# Substitutions in a nanobody against a DUF3553 domain-containing protein

The nanobody covered a strand and its neighbouring loops on a DUF3553 domain-containing protein from Alphaproteobacteria, a surface that mixes exposed backbone with hydrophobic and charged side chains. All structures and binding outcomes described here were computed rather than measured.

Target sequence: MAPDLMFSDSEIVTPGAWIRLPDQPDWGKGQVQSVVGPRVTVNFENRGKQVLNTHAIVLDVVQEARPPRG

Starting nanobody: EVQLVESGGGLVQPGGSLRLSCAASGRTSGIAIMAWFRQAPGQEREFVAGIIVFEDITLYADSVRGRFTNSRDNSKNTLYLQMNSLRAEDTAVYYCAADLAYSEDEYSRPSQYEYWGQGTLVTVSS

Modelled complex:
């Protein structure tokens, strides 16, 4: 058995990533502003800044955060 | 899906008290905020009180602060609103609302909430 992706919703969400909530498609994509445990703050195109509890919410990473230059 | 069912509304005299309940069922583990709104005839729905579920922080409209107490029973997924010192202007249909996210700046707007109960009528009259 292999995991489908290393990008399962709750494990790889980092500040700067772009995400979408499949259950809330009208919110558009959002950029992650902060991650503190299960609390993820996201700025959505169509809903503004929202705080999510990611232990119970499915999200898709649309674009990973760009790594710092280095 | 989340379902919300309110209860506890009724007729009460000015100065009296009521306790409203909102039972949540379905996929409740994802709820970030639960709130009470109220709507008098000819008025828009207005925020009354809320609770940020996983931070256990309560929020109140200025018009009810000190008179109403919002609380939650985690074991029953139930939100309560204890309303004391009731006034005629508190007469309204009271709605329970919930959402999977909350906005620090706009939690008092009805458009921030996806899930709504059917409402329970509170009438404050002598």
């Amino acid at each position: 058995m292999a995991p489908d992706l290393m990008f399962s919703d709750s494990e790889i969400v980092t500040p700067g990533a772009w995400i979408r909530l499949p259950d809330q498609p009208d919110w558009g994509k959002g950029q992650v502003q902060s991650v503190v445990g299960p609390r993820v703050t996201v700025n959505f195109e169509n809903r503004g800044k929202q705080v999510l509890n990611t232990h119970a919410i499915v999200l898709d990473v649309v674009q990973e955060a760009r790594p710092p230059r280095g | 899906e989340v379902q919300l069912v309110e209860s506890g509304g009724g007729l009460v005299q000015p100065g009296g008290s009521l306790r409203l309940s909102c039972a949540a069922s379905g996929r409740t583990s994802g709820i970030a905020i639960m709130a009470w709104f109220r709507q008098a005839p000819g008025q828009e729905r207005e925020f009354v009180a809320g609770i940020i579920v996983f931070e256990d922080i309560t929020l109140y409209a200025d018009s009810v602060r000190g008179r109403f107490t919002n609380s939650r029973d985690n074991s029953k997924n139930t939100l309560y609103l204890q309303m004391n010192s009731l006034r005629a202007e508190d007469t309204a249909v009271y709605y329970c609302a919930a959402d999977l996210a909350y906005s620090e700046d706009e939690y008092s707007r009805p458009s921030q909430y996806e899930y709504w109960g059917q409402g329970t009528l509170v009438t404050v009259s002598s």

Numbering is sequential along each chain and follows no antibody scheme. At the start, the binder's CDR3 did much of the work: Tyr102 paired its backbone with target Val51, Leu100 rested on target Ile57, Ala101 lay against target Trp27 and Gln50, and Asp99 formed a salt bridge with target Arg47. In CDR2, Phe54 covered target Arg39, Leu52 and Asn53, while Glu55 paired with the same arginine. In CDR1, Arg27 reached target Asp23. Each variant was built on, and compared with, the best design so far, the incumbent.

1. With L100F+D105S, predicted binding stayed about where it was. Phe100 leaned on target Ile57 just as the leucine had, so the larger ring found no new partner, and binder position 105 had no lasting contact either way. The starting design remained the incumbent.

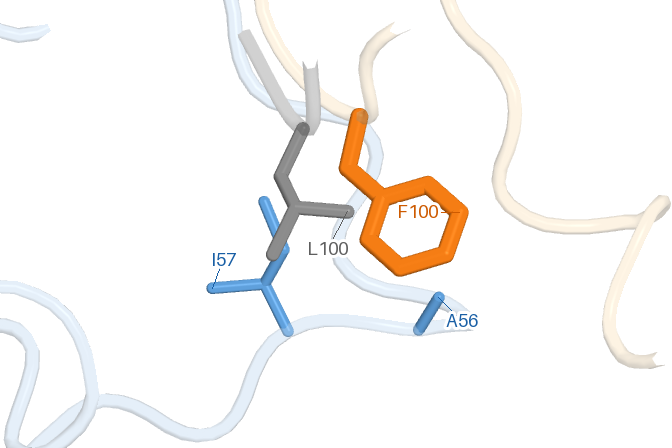
L100F beside target Ala56 and Ile57, with the old side chain in gray, the new one in orange and target residues in blue. In every panel, a dashed line is a polar contact in that particular model; a bond that most other predictions lack is treated as absent in the text.

2. With F54M+L100D+Y102F installed, the nanobody was predicted to be an inferior binder. It could not be placed reliably on the target, so there were no new contacts to read. Losing the ring at binder position 54, or putting a carboxylate beside hydrophobic target Ile57, could have been responsible.

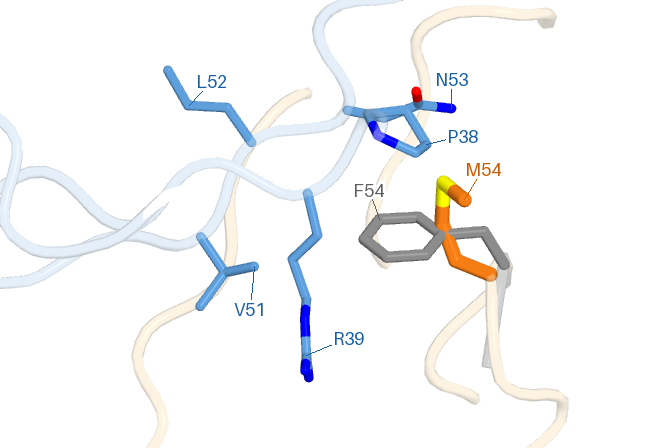
F54M overlaid on the incumbent's pose, near target Arg39, Leu52 and Asn53.

3. For G30S+I31Q+V53L, computed affinity improved on the incumbent's. In CDR1, Gly30 had only grazed target Ala56 and Ile57, whereas Ser30 settled against Ala56. Binder positions 31 and 53 made no persistent contact before or after, but Leu100 now reached target Trp27. Replacing a flexible glycine may have steadied the loop, although no single substitution can take the credit. All three were carried forward.

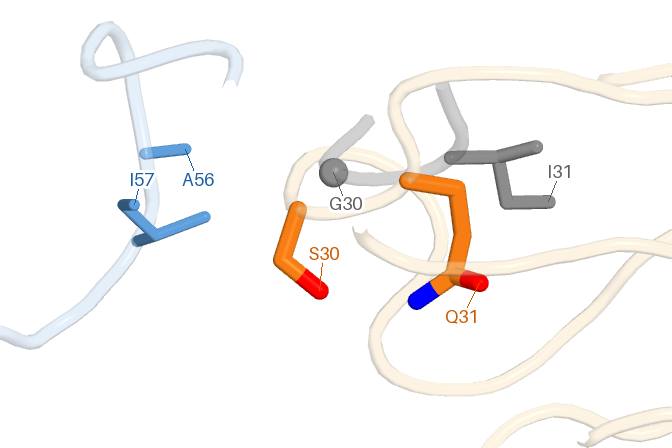
G30S and I31Q with target Ala56 and Ile57.

4. The S108Y variant showed essentially unchanged binding in the model. Neither serine nor tyrosine at this CDR3 position engaged the target, so the added ring presumably had nothing to work on. It was not kept.

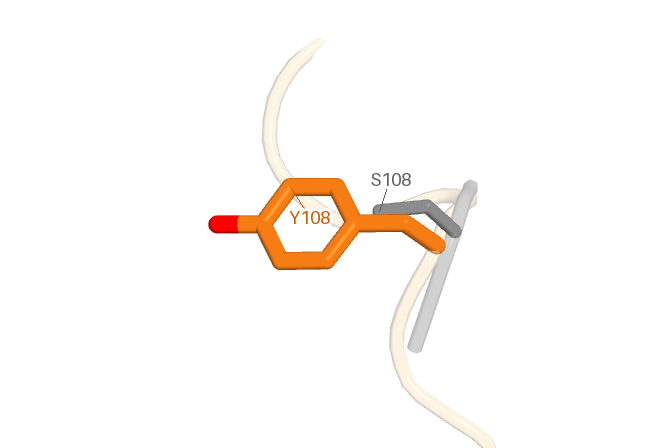
S108Y, with no target residue near enough to draw.

5. Applied to the incumbent, S30I+Y102M+E114H was predicted to be detrimental. Met102 preserved the backbone pairing and packing with target Val51, but lacked the hydrogen bond that Tyr102 made to target Arg39 in this incumbent. His114 likewise gave up the glutamate's hydrogen bond to target Gln24. Ile30 still met target Ala56, and Phe54 picked up target Val51, but that apparently did not repay the polar losses.

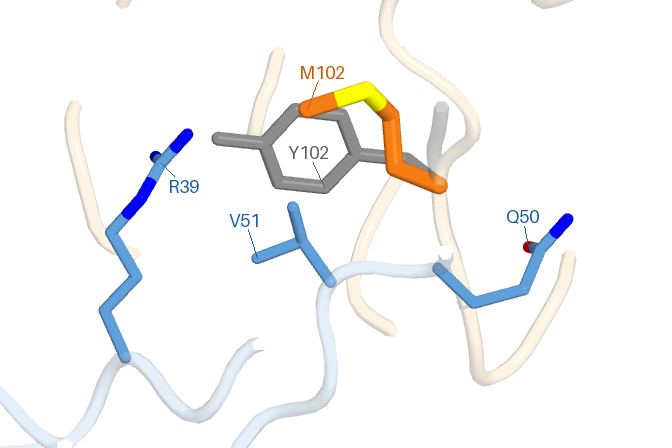
Y102M with target Arg39, Gln50 and Val51.

6. When it came to L100V, predicted binding got better. The valine sat against target Gln24 and Trp27, as the leucine had, so the contacts do not explain the gain. A β-branched residue may have suited the local shape of CDR3. This variant became the incumbent.

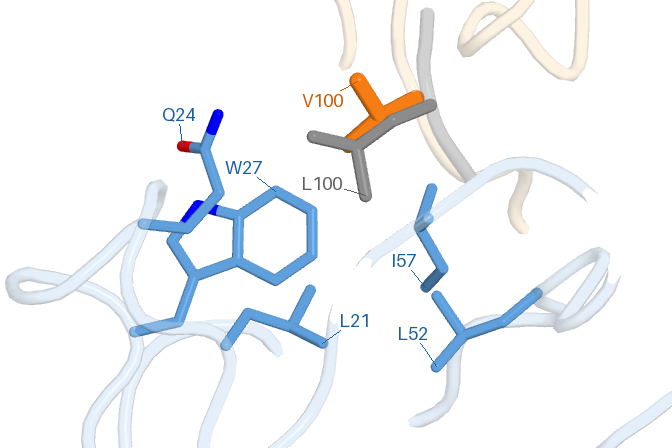
L100V among target Leu21, Gln24, Trp27, Leu52 and Ile57.

7. Carrying R27L+F54I+S111D, the nanobody was expected to be a far poorer binder. Leu27 lost the salt bridge to target Asp23. Ile54 touched target Pro38 and Asn53 but no longer Arg39, whose flat guanidinium group generally suits an aromatic neighbour. Asp111 merely brushed target Arg47, where the serine had made a backbone hydrogen bond. Val100 gained target Ile57, evidently too little to offset losses in all three loops.

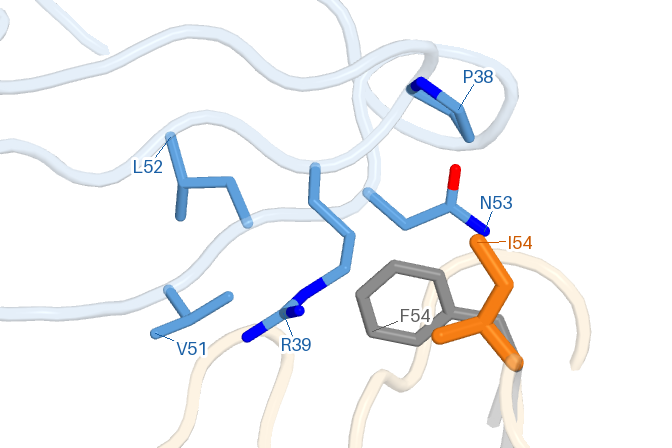
F54I with target Pro38, Arg39 and Asn53.

8. For D56S+I57R, computed affinity declined from the incumbent's. Neither CDR2 position held on to the target before or after, leaving no direct explanation. One possibility is that a more positive loop sat less comfortably near target Arg39.

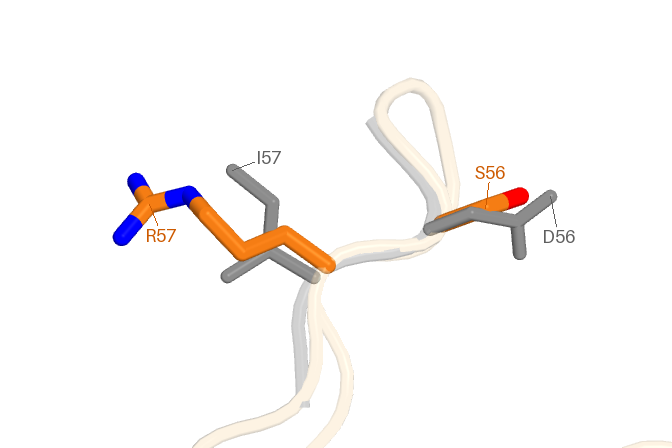
The binder's D56S and I57R, with no target residue within drawing range.

9. The S30N+F54Y+S103L variant showed greatly reduced binding in the prediction, and no dependable complex emerged. Binder Ser30 and Ser103 had been peripheral, whereas Phe54 had lain against target Arg39 and Asn53. That made the added hydroxyl a reasonable suspect, though the two other enlarged side chains could also have interfered.

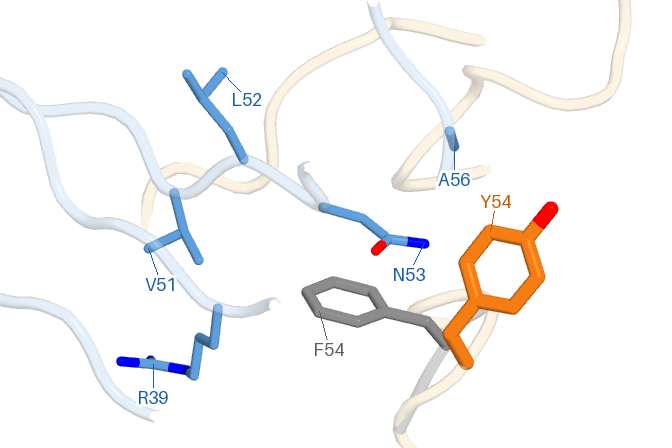
F54Y overlaid on the incumbent's pose, beside target Arg39, Leu52 and Asn53.

10. E55D+V100F was predicted to be strongly beneficial. Asp55 kept the salt bridge to target Arg39 with a shorter side chain. Where Val100 had met target Gln24 and Trp27, Phe100 nestled among target Leu21, Trp27, Leu52 and Ile57, a hydrophobic cluster well suited to a phenyl ring, and paired its backbone with target Asn53. The surrounding interface shifted too. Binder Ser29 and Gln31 gained backbone hydrogen bonds to target Asn53, and Phe54 regained target Leu52, while Asp99 let go of target Arg47 and Ala101 left target Trp27 and Gln50. Phenylalanine at position 100 had brought no gain in variant 1, so its fit here probably depended on context, perhaps Asp55 or the substitutions of variant 3. This design became the incumbent.

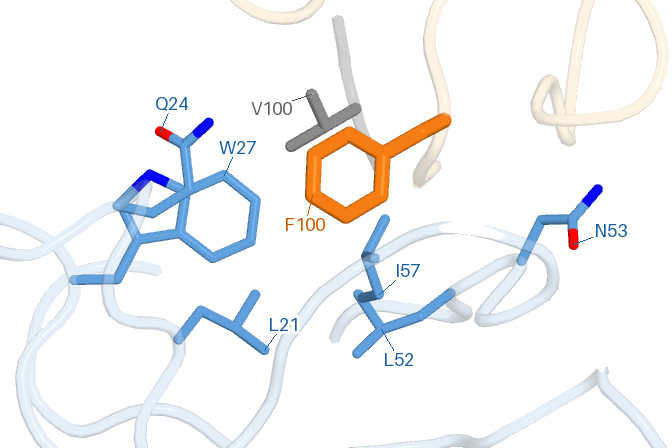
V100F among target Leu21, Trp27, Leu52, Asn53 and Ile57.

11. With S30T+F54R+F100W, modelled binding got much worse, and the nanobody's position became uncertain. Ser30 had been marginal, but both phenylalanines had been well packed. Arg54 would bring a positive charge up to target Arg39, and Trp100 may have been too large for the hydrophobic cluster.

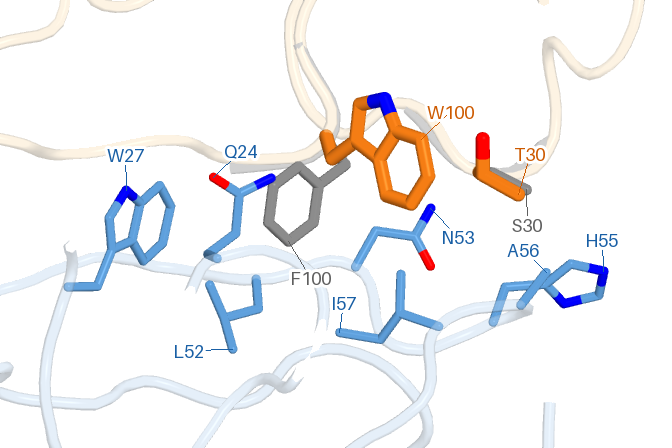
F100W and S30T overlaid on the incumbent's pose, with target Trp27, Leu52, Ala56 and Ile57.

12. With S30D+F100L+Y102F in place, the nanobody was predicted to be a much weaker binder. Leu100 touched target Gln24, Trp27 and Ile57 but lost Leu21, Leu52 and the backbone bond to Asn53. Binder Asp99 and Ala101 returned to their earlier partners, suggesting a relapse to the old arrangement. Phe102 held on to target Val51, while Asp30 lay against nonpolar target Ala56 and Ile57, a possible further cost.

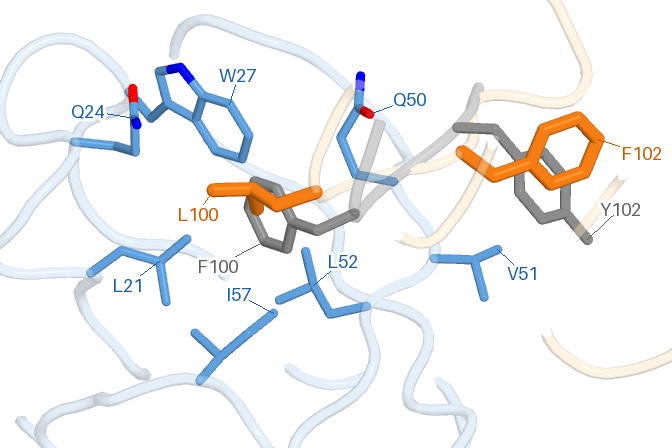
F100L and Y102F with target Leu21, Trp27, Val51, Leu52 and Ile57.

13. For A32S+F54Y+A101M, computed affinity fell far below the incumbent's. No trustworthy placement was found. Binder Ala32 had sat at the fringe of target Val51 and Asn53, and Ala101 and Phe54 had both pressed on target Leu52. Enlarging all three may have crowded that strand.

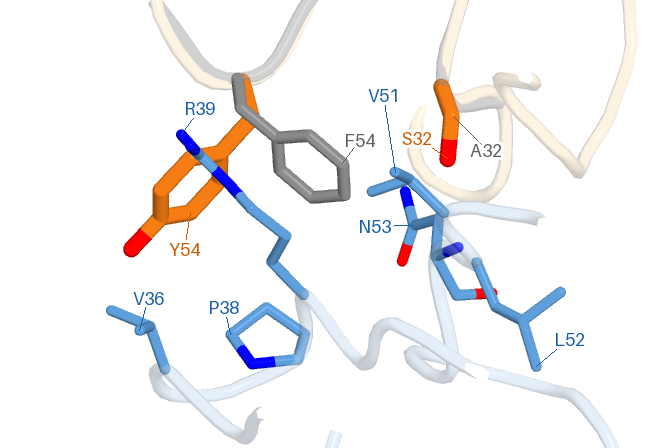
F54Y and A32S overlaid on the incumbent's pose, with target Arg39, Val51, Leu52 and Asn53.

14. The D55L variant showed sharply reduced predicted binding, with no well-defined complex. Leucine is similar in size to aspartate but cannot form its salt bridge with target Arg39. As a lone substitution, this gave the cleanest evidence that binder position 55 mattered, most likely through its charge.

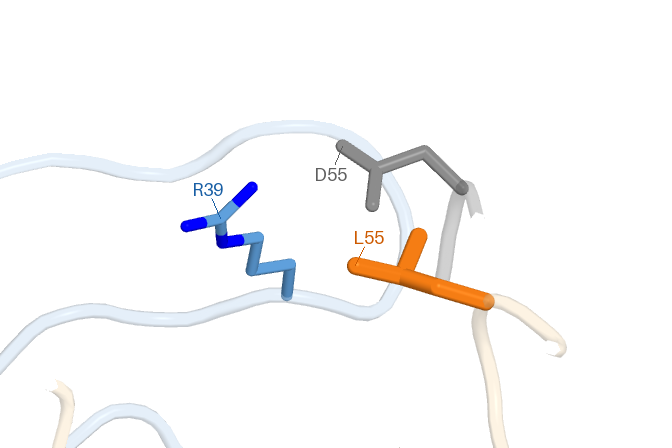
D55L with target Arg39.

15. Applied to the incumbent, F54Y+Y102Q+Q112W was predicted to be highly detrimental, and the binding geometry was unresolved. The variant added a hydroxyl to the well-packed Phe54, removed the aromatic residue lying on target Val51, and put a bulky indole where Gln112 had skimmed target Arg47 and Gln50. Their effects could not be separated.

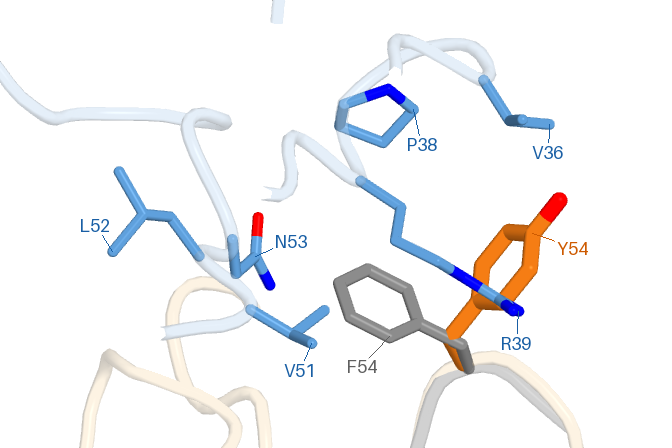
F54Y overlaid on the incumbent's pose, near target Val36, Pro38, Arg39 and Leu52.

16. As for F54Y+Y102K, predicted binding got far worse, and the model settled on no reliable orientation. Lysine could in principle keep the backbone pairing with target Val51, but it would trade a ring for a positive charge near target Arg39. Tyr54 remained equally suspect, having appeared only in variants that fared very poorly.

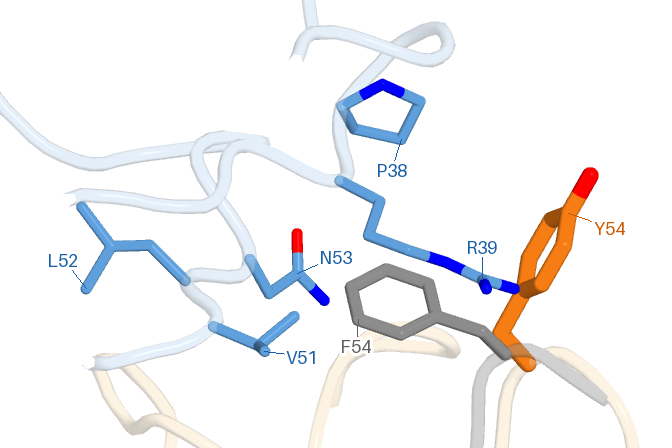
F54Y overlaid on the incumbent's pose, with target Pro38, Arg39, Val51, Leu52 and Asn53.

17. With Y102M+S103T+Q112E installed, the nanobody was expected to be a far inferior binder, and it could not be positioned with confidence. Binder Ser103 and Gln112 had made only glancing contacts around target Gln50, so losing the Tyr102 ring from target Val51 seemed the likeliest cause. Methionine had preserved that contact in variant 5, however, so the other substitutions may have contributed.

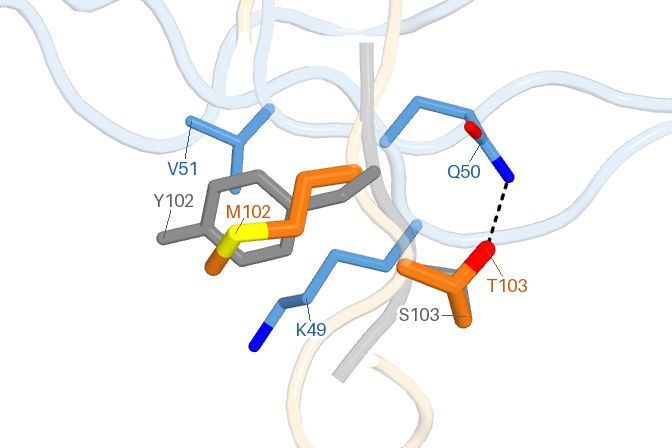
Y102M and S103T with target Lys49, Gln50 and Val51.

18. For F54W+F100W+Q112W, computed affinity dropped steeply from the incumbent's. There was no convincing complex to inspect. Both phenylalanines had fitted against target Leu52 and its neighbours, and the larger indoles plausibly overfilled those sites despite remaining aromatic. Trp112 added further bulk at the rim.

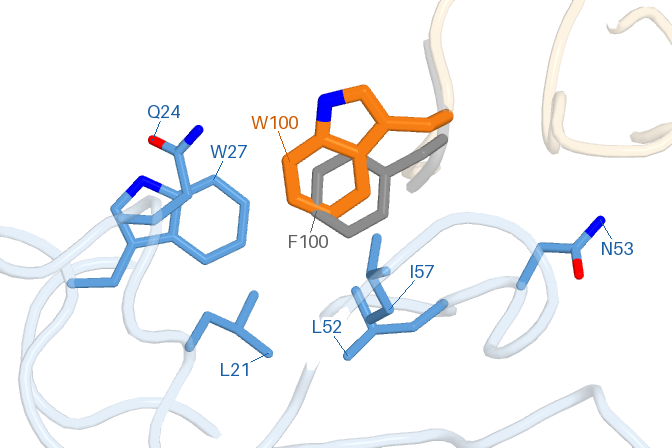
F100W overlaid near target Leu21, Trp27, Leu52 and Ile57.

The best design overall was variant 10, which differed from the start by G30S+I31Q+V53L+E55D+L100F. It was predicted to bind far better than the starting nanobody, and its interface was modelled with confidence.

Final nanobody: EVQLVESGGGLVQPGGSLRLSCAASGRTSSQAIMAWFRQAPGQEREFVAGIILFDDITLYADSVRGRFTNSRDNSKNTLYLQMNSLRAEDTAVYYCAADFAYSEDEYSRPSQYEYWGQGTLVTVSS

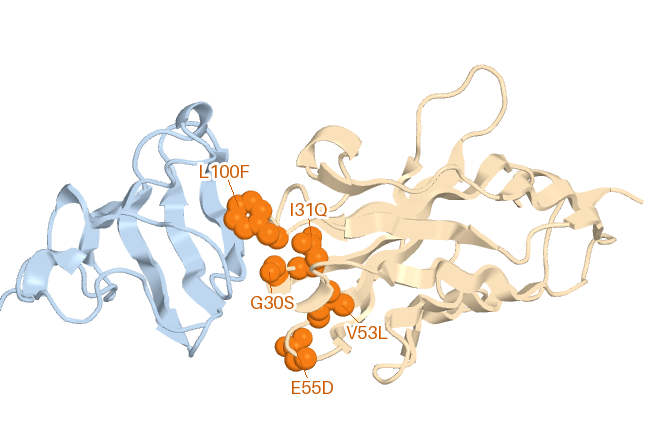
The final complex, with the target in pale blue, the binder in pale orange and side chains that differ from the start as orange spheres.

The predictions favored a binder that hydrogen-bonds along the target strand from Val51 to Asn53, using the backbones of Phe100 and Tyr102 with support from Ser29 and Gln31 in CDR1. Three side chains appeared central: a phenylalanine at 100 among target Leu21, Trp27, Leu52 and Ile57; a phenylalanine at 54 over target Pro38, Arg39, Leu52 and Asn53; and an acidic residue at 55 paired with target Arg39. The favored design also kept a small alanine at 101 against target Leu52, a tyrosine at 102 against target Val51, and Arg27, now bonded to the backbone of target Ala56.

The predictions argued most directly against removing the acid at binder position 55. They also disfavored every variant that replaced Phe54 or Tyr102, put tryptophan or aspartate at 100, or made CDR2 more positive with an arginine, although those substitutions always came with others. Adding a ring at 108, out of reach of the target, brought no predicted benefit.